A binder for this site, on a putative receptor from Enterobacteriaceae, has two kinds of chemistry to satisfy. The target's strands offer backbone groups that need precisely placed hydrogen-bond partners, while the greasy side chains around them need a close-fitting cover. Every structure and binding outcome here is a prediction, and none has been measured.

The target sequence: MATLDGKTSTLISRVKVDPADAEHYFLNIALNSAAGVGYIADTNTRDVLVVRLDSGKLVDRIASPNSVAVLYNAMRDEIYVTHRNDRSISVIDARTHRLKHTLKTAAMPNSLVLSADGGTLYASVKQDEKSDRPDYVLKIDLTQF

The starting minibinder, 88 residues long: GFDLEDAIAAAVLVARYVEESMGVTSLNAIFSEDEDGDAYINVFPTRASASGPSYTSASYRLRRVRDDDGNEVLEAEDQDDGRKIRVS

Folding the sequences together gives this model.
């Protein structure tokens, strides 16, 4: 279970958006239901947006350019953001919205999930299109920070 | 039509519903309008699995409707089972 070859994540990450429809907005959202807010990464913004869950009203912006996926960890009160082109994952304090750490990755991080106890972060990692190496899942021990 | 603020409001609506029904707190949402002006949100809730992140998908048709007080609200209709959800 510690590290996986990413087969399941690869299959899911290959789902393509149909470009035939008119306007598209591509959002990744993570909920912080205890605080009543959501965090949104959007392909067109330079920030992670913080919105109220009861209205969708924007209440803050977290500087986080080129964000792909966002996740909230209630056990640590932290926000994680993948930066595909920068090959990194930001760890952000959910109370202050300040950057705590930047974790470099060997390839392009994409989606995020947490272990049940909130101590381990799993990131799907996509290889460059020209690479013959498989996509994989990166396991990050959050207790080391 | 629907703008980014509408897309965010609908994503929040569906994400809250998905959290309550499936226990997941993260999803991708893709908004589109078709040629007839109908709006949709396609959502991909993210789950932890033995092999890392995995996804399911669901599609919701979006409409502006009036509640019993005459206020305009967003309604999302699950395209598989017809279940409707509103902000409340």
């Amino acid at each position: 279970m510690a590290t996986l070859d990413g087969k399941t994540s690869t299959l899911i990450s290959r789902v393509k958006v149909d470009p035939a429809d008119a306007e598209h907005y591509f959002l990744n959202i993570a909920l912080n239901s205890a605080a009543g807010v959501g965090y949104i990464a959007d392909t067109n913004t330079r920030d992670v947006l913080v919105v109220r869950l009861d209205s969708g009203k924007l209440v803050d912006r977290i500087a986080s350019p080129n964000s792909v996926a966002v996740l909230y960890n209630a056990m640590r009160d932290e926000i994680y953001v993948t930066h595909r082109n920068d090959r990194s994952i930001s760890v952000i304090d959910a109370r202050t919205h300040r950057l705590k750490h930047t974790l470099k990755t060997a390839a392009m991080p994409n989606s995020l999930v947490l272990s049940a106890d909130g101590g381990t972060l799993y990131a799907s990692v996509k290889q460059d299109e020209k690479s013959d190496r498989p996509d994989y899942v990166l396991k990050i021990d959050l207790t080391q920070f | 039509g629907f703008d980014l603020e509408d897309a965010i409001a609908a994503a929040v609506l569906v994400a809250r519903y998905v959290e309550e029904s499936m226990g997941v707190t993260s999803l991708n949402a893709i908004f589109s309008e078709d040629e007839d002006g109908d709006a949709y949100i396609n959502v991909f809730p993210t789950r932890a699995s033995a092999s890392g992140p995995s996804y399911t998908s669901a599609s919701y048709r979006l409409r502006r409707v009036r509640d019993d007080d005459g206020n305009e609200v967003l309604e999302a209709e699950d395209q598989d089972d017809g279940r409707k959800i509103r902000v409340s």

In this design, the binder's first strand pairs with the target's backbone between A22 and L31, and its first helix covers nearby hydrophobic side chains. Edits are always to the binder. Each mutant is made from and compared with the reference, the best design so far.

Q: Binder A15, in the first helix, rests against target I29 and L31. Were the binder to carry A15→L, how would it be predicted to fare?

A: Likely worse than the reference. Leucine keeps both contacts and adds target A30, but binder R16 stops packing against target L53. The larger side chain may crowd a spot where alanine lets the helix sit close.

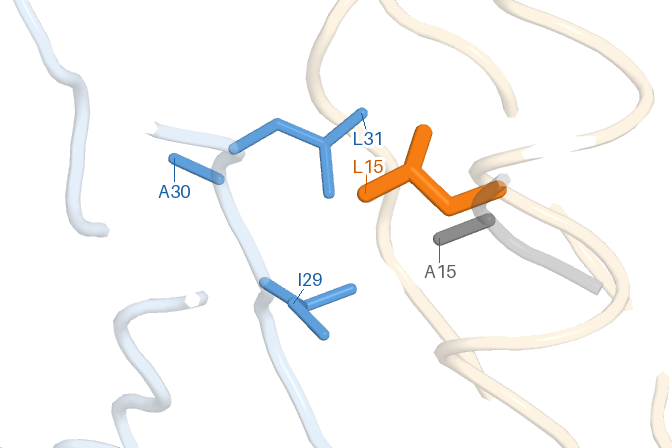
A15→L beside target I29, A30 and L31, with the old side chain gray, the new one orange and target residues blue. The close-ups each come from a single predicted structure, whose polar contacts are dashed; the text goes by what most predictions agree on, which may be fewer bonds.

Q: Binder loop residues D3 and R47 graze target Y25 and V113, respectively. True or false: D3→V + R47→Q is predicted to bind less tightly than the reference.

A: True, modelled binding is weaker. V3 remains peripheral, while Q47 packs against target L114 and hydrogen-bonds to its backbone. The binder shifts, pulling its A48 and P53 off target V113, which may cost more than the new bond supplies.

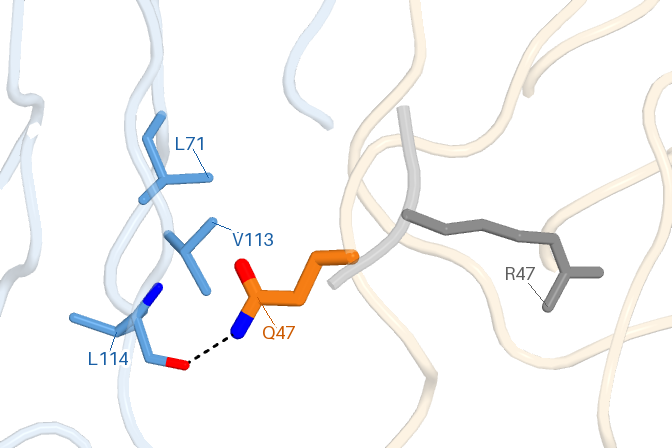
R47→Q with target L71, V113 and L114.

Q: Binder S54 lies in a loop without steady target contact. Good or bad for predicted binding: S54→T?

A: Neither good nor bad. Threonine makes no lasting contact either, so its extra methyl group probably has nothing to press against.

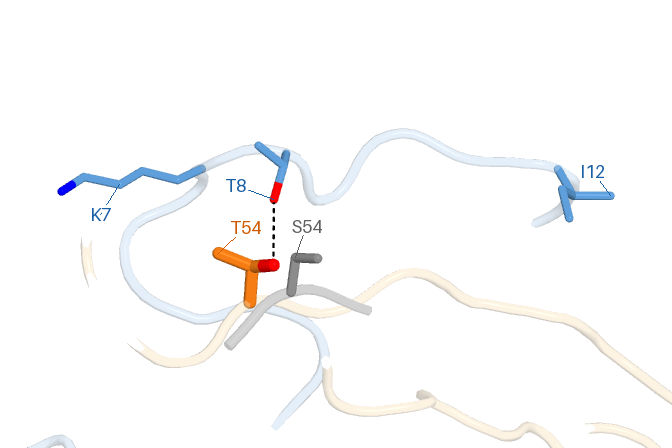
S54→T with target K7, T8 and I12.

Q: Binder E19, on the helix, lies against target L31 and hydrogen-bonds to S33, while binder loop residue A48 contacts target V113. Is predicted binding gained or reduced with E19→D + A48→N?

A: Greatly reduced. D19 keeps both interactions, but N48 only skims target V113 and L114. The pose moves, and binder I8 loses target V51 and G56. The shorter acid could be tugging the helix out of place, though either edit may be responsible.

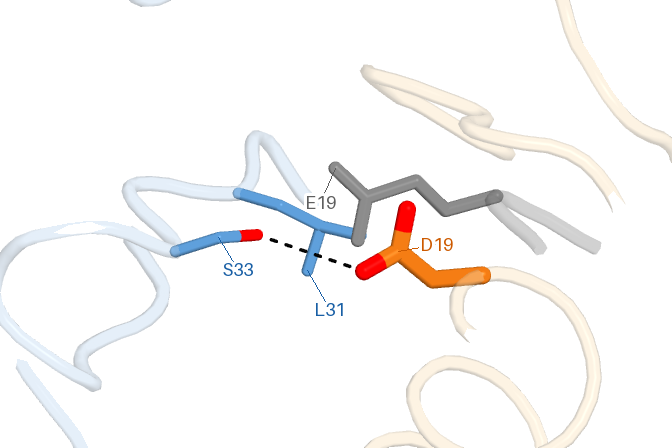
E19→D with target L31 and S33.

Q: Binder R83, in the fifth strand, has no steady partner on the target. Can you tell me whether predicted binding gets worse or better with R83→E?

A: Most likely neither. Glutamate also stays clear, which probably explains why the charge reversal is tolerated, despite a shift that separates binder I8 from target G56.

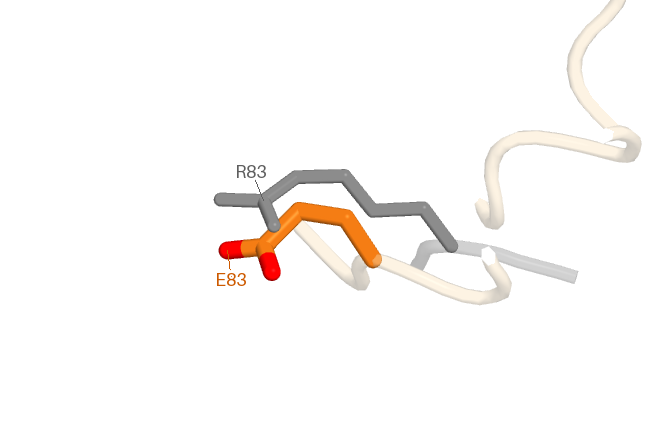
R83→E, with no target residue close enough to draw.

Q: Binder A15 contacts target I29 and L31, and its helix neighbour R16 packs against target L53 and hydrogen-bonds to that residue's backbone. How would A15→L + R16→K be expected to fare?

A: Likely far worse than the reference. The packing at both positions survives, but lysine lacks the hydrogen bond. Since A15→L alone costs less, exchanging arginine's branched polar tip for a single amine seems to add to the damage.

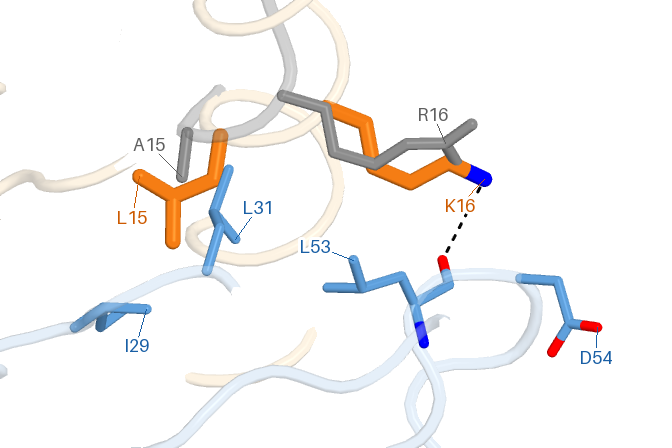
A15→L + R16→K with target I29, L31, L53 and D54.

Q: Binder F44, in the second strand, makes no consistent target contact. True or false: F44→L weakens predicted binding.

A: True. Leucine makes none either, so the contacts offer no explanation. Perhaps the aromatic ring supports the binder's own fold.

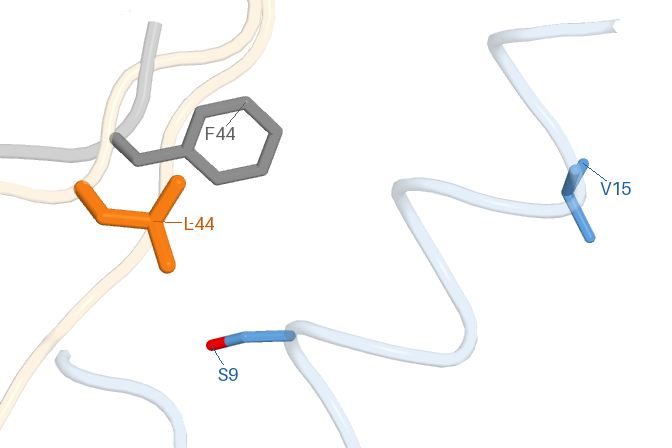
F44→L with target S9 and V15.

Q: Binder A7, on the helix, meets target Y25. Binder S26, in the first strand, lightly brushes target N28, I29, A30, V70 and L71. Good or bad for predicted binding: A7→V + S26→W?

A: Very bad. V7 still meets target Y25 and W26 reaches target L71, but the binder moves, and its A48, P53 and Y55 lose contacts with target V113 and S111. A rigid indole may fit poorly here, although valine's share is unknown.

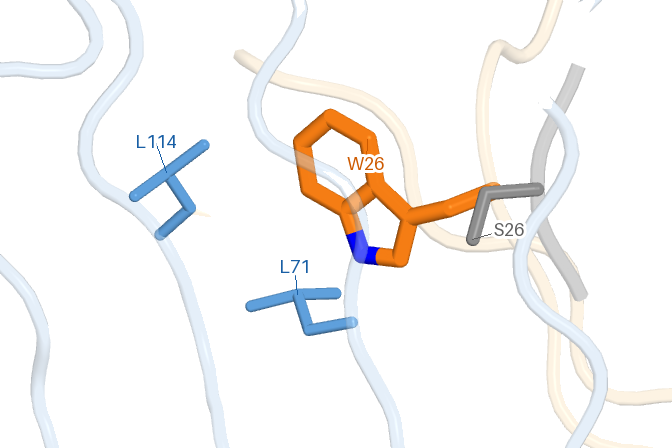
S26→W with target L71 and L114, the old binder laid onto the new pose.

Q: Binder R16 holds target L53 through packing and a hydrogen bond, while binder loop residue P53 sits against target S111, V113 and S124. Is predicted binding gained or reduced with R16→Y + P53→D?

A: Sharply reduced. No reliable arrangement of the complex emerges, so new contacts cannot be read. Disturbing two separate contact patches at once may be too much.

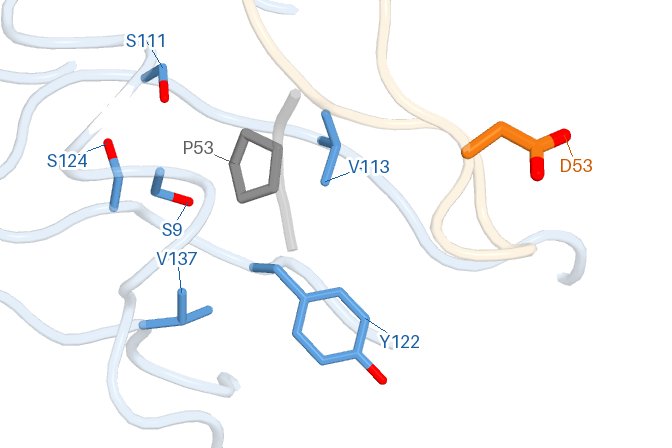
P53→D with target S9, S111, V113, Y122, S124 and V137, the mutant laid onto the earlier design's pose.

Q: Binder D3 grazes target Y25, and binder E33, in the first strand, pairs backbone to backbone with target A22. Does predicted binding get worse or better with D3→S + E33→G?

A: Most likely neither. S3 stays marginal, and G33 pairs with target E23 instead. A backbone hydrogen bond needs no side chain, which may be why glycine suffices.

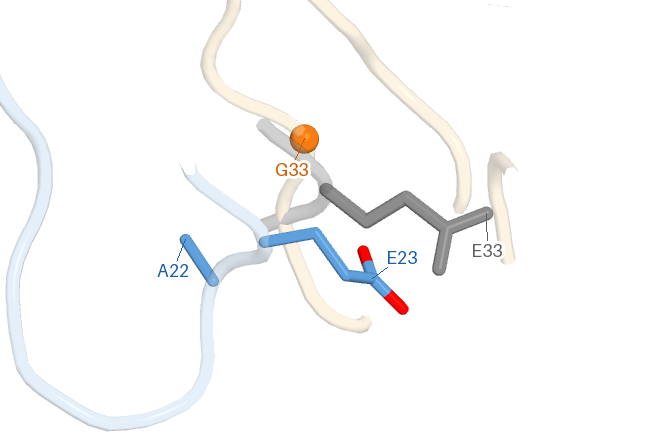
E33→G with target A22 and E23.

Q: Binder S26 only brushes the target around A30 and L71. Were the binder to carry S26→L alone, how would it be predicted to fare?

A: Likely worse than the reference. Leucine settles against target L31, and the strand pairing appears to slip by two residues: binder A29 now bonds to target I29, and binder F31 to target L27. Binder A7, I8 and E19 each lose a contact. A greasy side chain here may favor a poorer alignment.

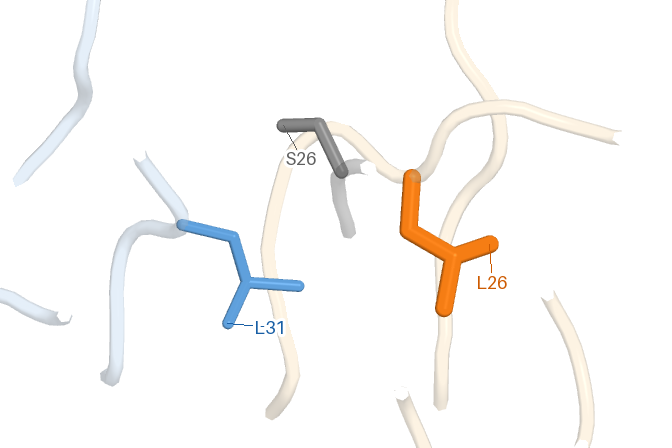
S26→L with target L31, the old binder laid onto the new pose.

Q: Binder L27, in the first strand, hydrogen-bonds with target N28 and I29 through its backbone and packs against I29. Binder P53 contacts target S111, V113 and S124. True or false: L27→V + P53→E loosens predicted binding.

A: True. Valine preserves the strand's interactions, but E53 has no steady contact, and binder A48 and Y55 each lose one. Both mutants with an acid at 53 fall behind, suggesting that compact, nonpolar proline fits better, though neither isolates the edit.

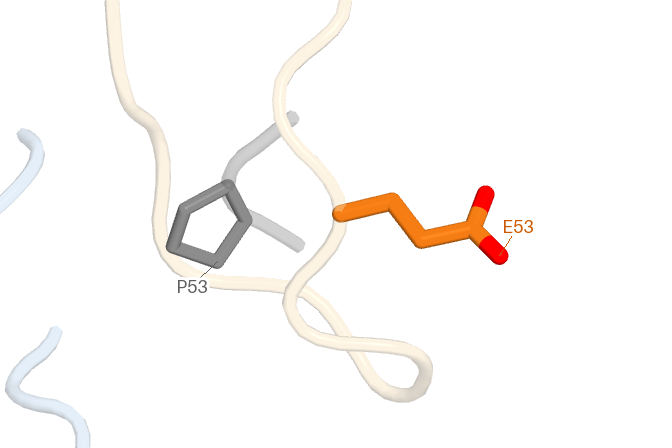
P53→E, the old binder laid onto the new pose, with no target residue close enough to draw.

Q: Binder V87, in the terminal loop, just reaches target D54. Good or bad for predicted binding: V87→R?

A: Good, and this mutant becomes the reference. Arginine only skims target D54 and S55, and binder I8 loses target G56, so the contacts explain little. A positive charge near the aspartate plausibly provides attraction without close packing.

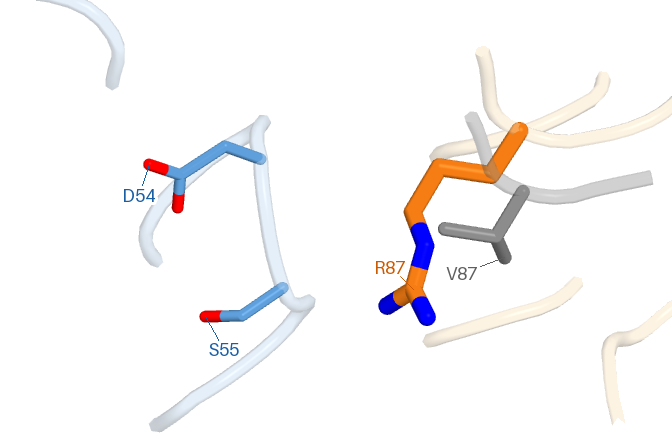
V87→R with target D54 and S55.

Q: In the new reference, binder E33 lies near the like charge of target E23. Is predicted binding gained or reduced with E33→M?

A: Neither; it is about unchanged, and the edit is not kept. Methionine removes the charge and pairs with target E23 through its backbone. As with glycine, side-chain identity seems to matter little here.

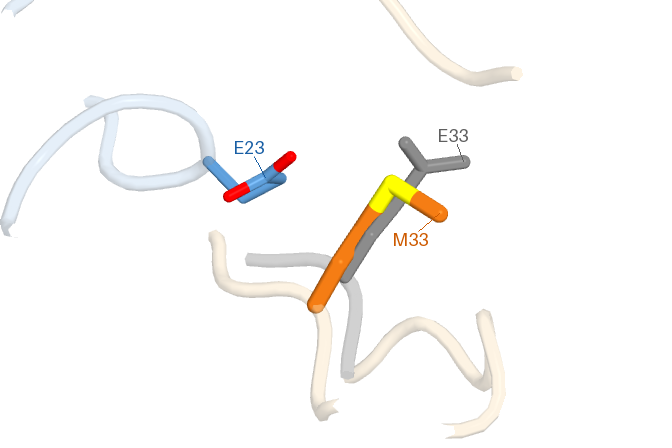
E33→M with target E23.

Q: Binder S26 still only brushes the target near A30, V70 and L71, and binder A48 rests on target V113. Does predicted binding get worse or better with S26→R + A48→Q?

A: Better, most likely, and both edits join the reference. R26 lies along target A30 and L71 and hydrogen-bonds to the backbone of V70 and L112. Q48 also packs against target L71, bonds to the backbone of Y72 and pairs backbone to backbone with L114.

The pose adjusts, giving binder S49 a bond to target L114, while binder A15 leaves target I29 and binder R16 gives up its bond to target L53. Long, flexible side chains with polar tips may reach backbone groups that the earlier choices at 26 and 48 do not. Neither edit can take the credit alone.

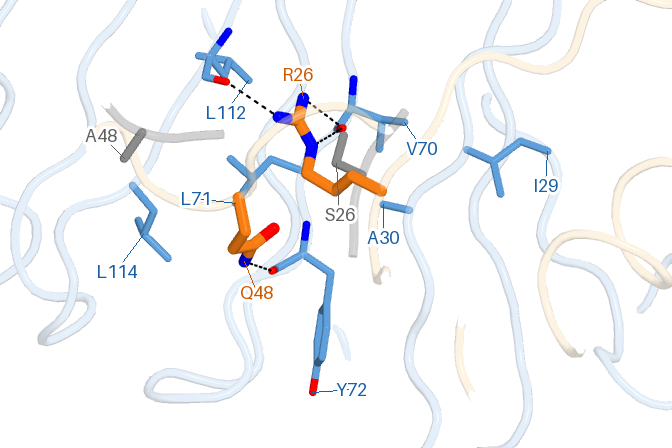
S26→R + A48→Q with target I29, A30, V70, L71, Y72, L112 and L114.

Q: Binder I41, in the second strand, has no steady target contact. How would I41→L be expected to fare?

A: Likely on par with the reference, so isoleucine stays. Leucine likewise stays off the target. Elsewhere, one hydrogen bond appears and another disappears, perhaps cancelling out.

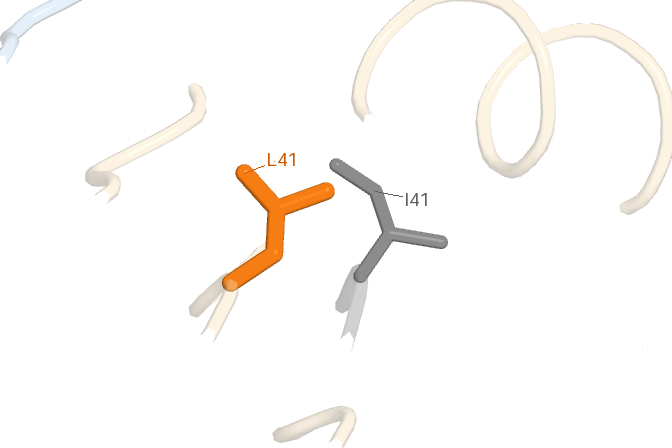
I41→L, with no target residue close enough to draw.

Q: Binder V18 belongs to the first helix but makes no lasting target contact. True or false: V18→L is predicted to bind less tightly than the reference.

A: False; modelled binding is tighter, and the edit is kept. L18 makes no lasting contact either, but binder I8 packs against target V51 and binder R87 bonds to the backbone of target S55, while binder V12 leaves target G56. Leucine suits helices better than valine does and may help seat this one.

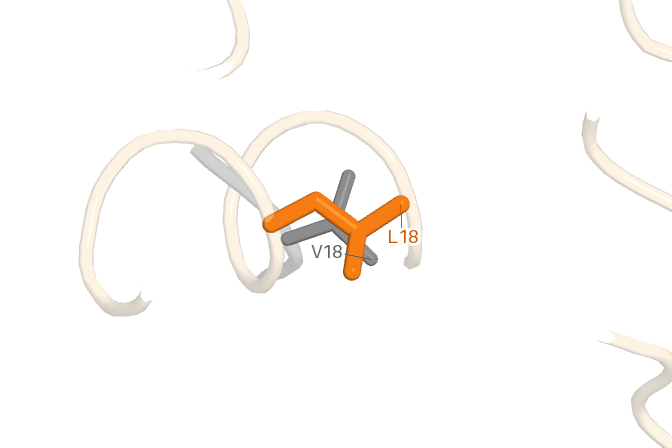
V18→L, with no target residue close enough to draw.

The best design carries V18→L + S26→R + A48→Q + V87→R. It has a confidently modelled interface and is predicted to bind far better than the starting design.

Its sequence: GFDLEDAIAAAVLVARYLEESMGVTRLNAIFSEDEDGDAYINVFPTRQSASGPSYTSASYRLRRVRDDDGNEVLEAEDQDDGRKIRRS

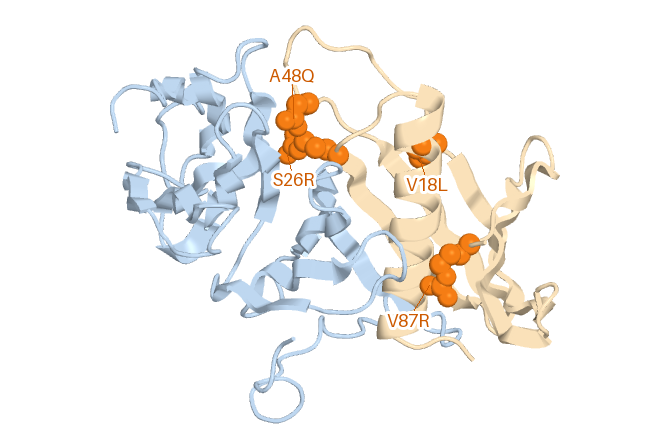
The final complex, with the target pale blue, the binder pale orange and side chains that differ from the start as orange spheres.

The predictions favor a binder strand whose residues 25, 27, 29 and 31 pair with target L31, I29, L27 and Y25. Beside it, a helix supplies nonpolar cover: binder L4 and A7 on target Y25, I8 on target I40, V51 and G56, V12 on target L53, and a small A15 on target L31. Binder R16 and E19 add long side chains against target L53 and L31, with E19 also bonding to target S33.

Around target L71, the favored pair is binder R26 and Q48, whose stems pack while their polar groups find target backbone. Arginine at binder 87 suits target D54 and S55, and leucine at 18 seems to help indirectly. Binder positions 33, 41, 54 and 83 tolerate the substitutions tried.

The predictions argue against leucine at binder 15 or 44, large hydrophobic side chains at 26 and, less certainly, acids at 53. They also discourage buying one new contact with a shift that pulls established ones apart.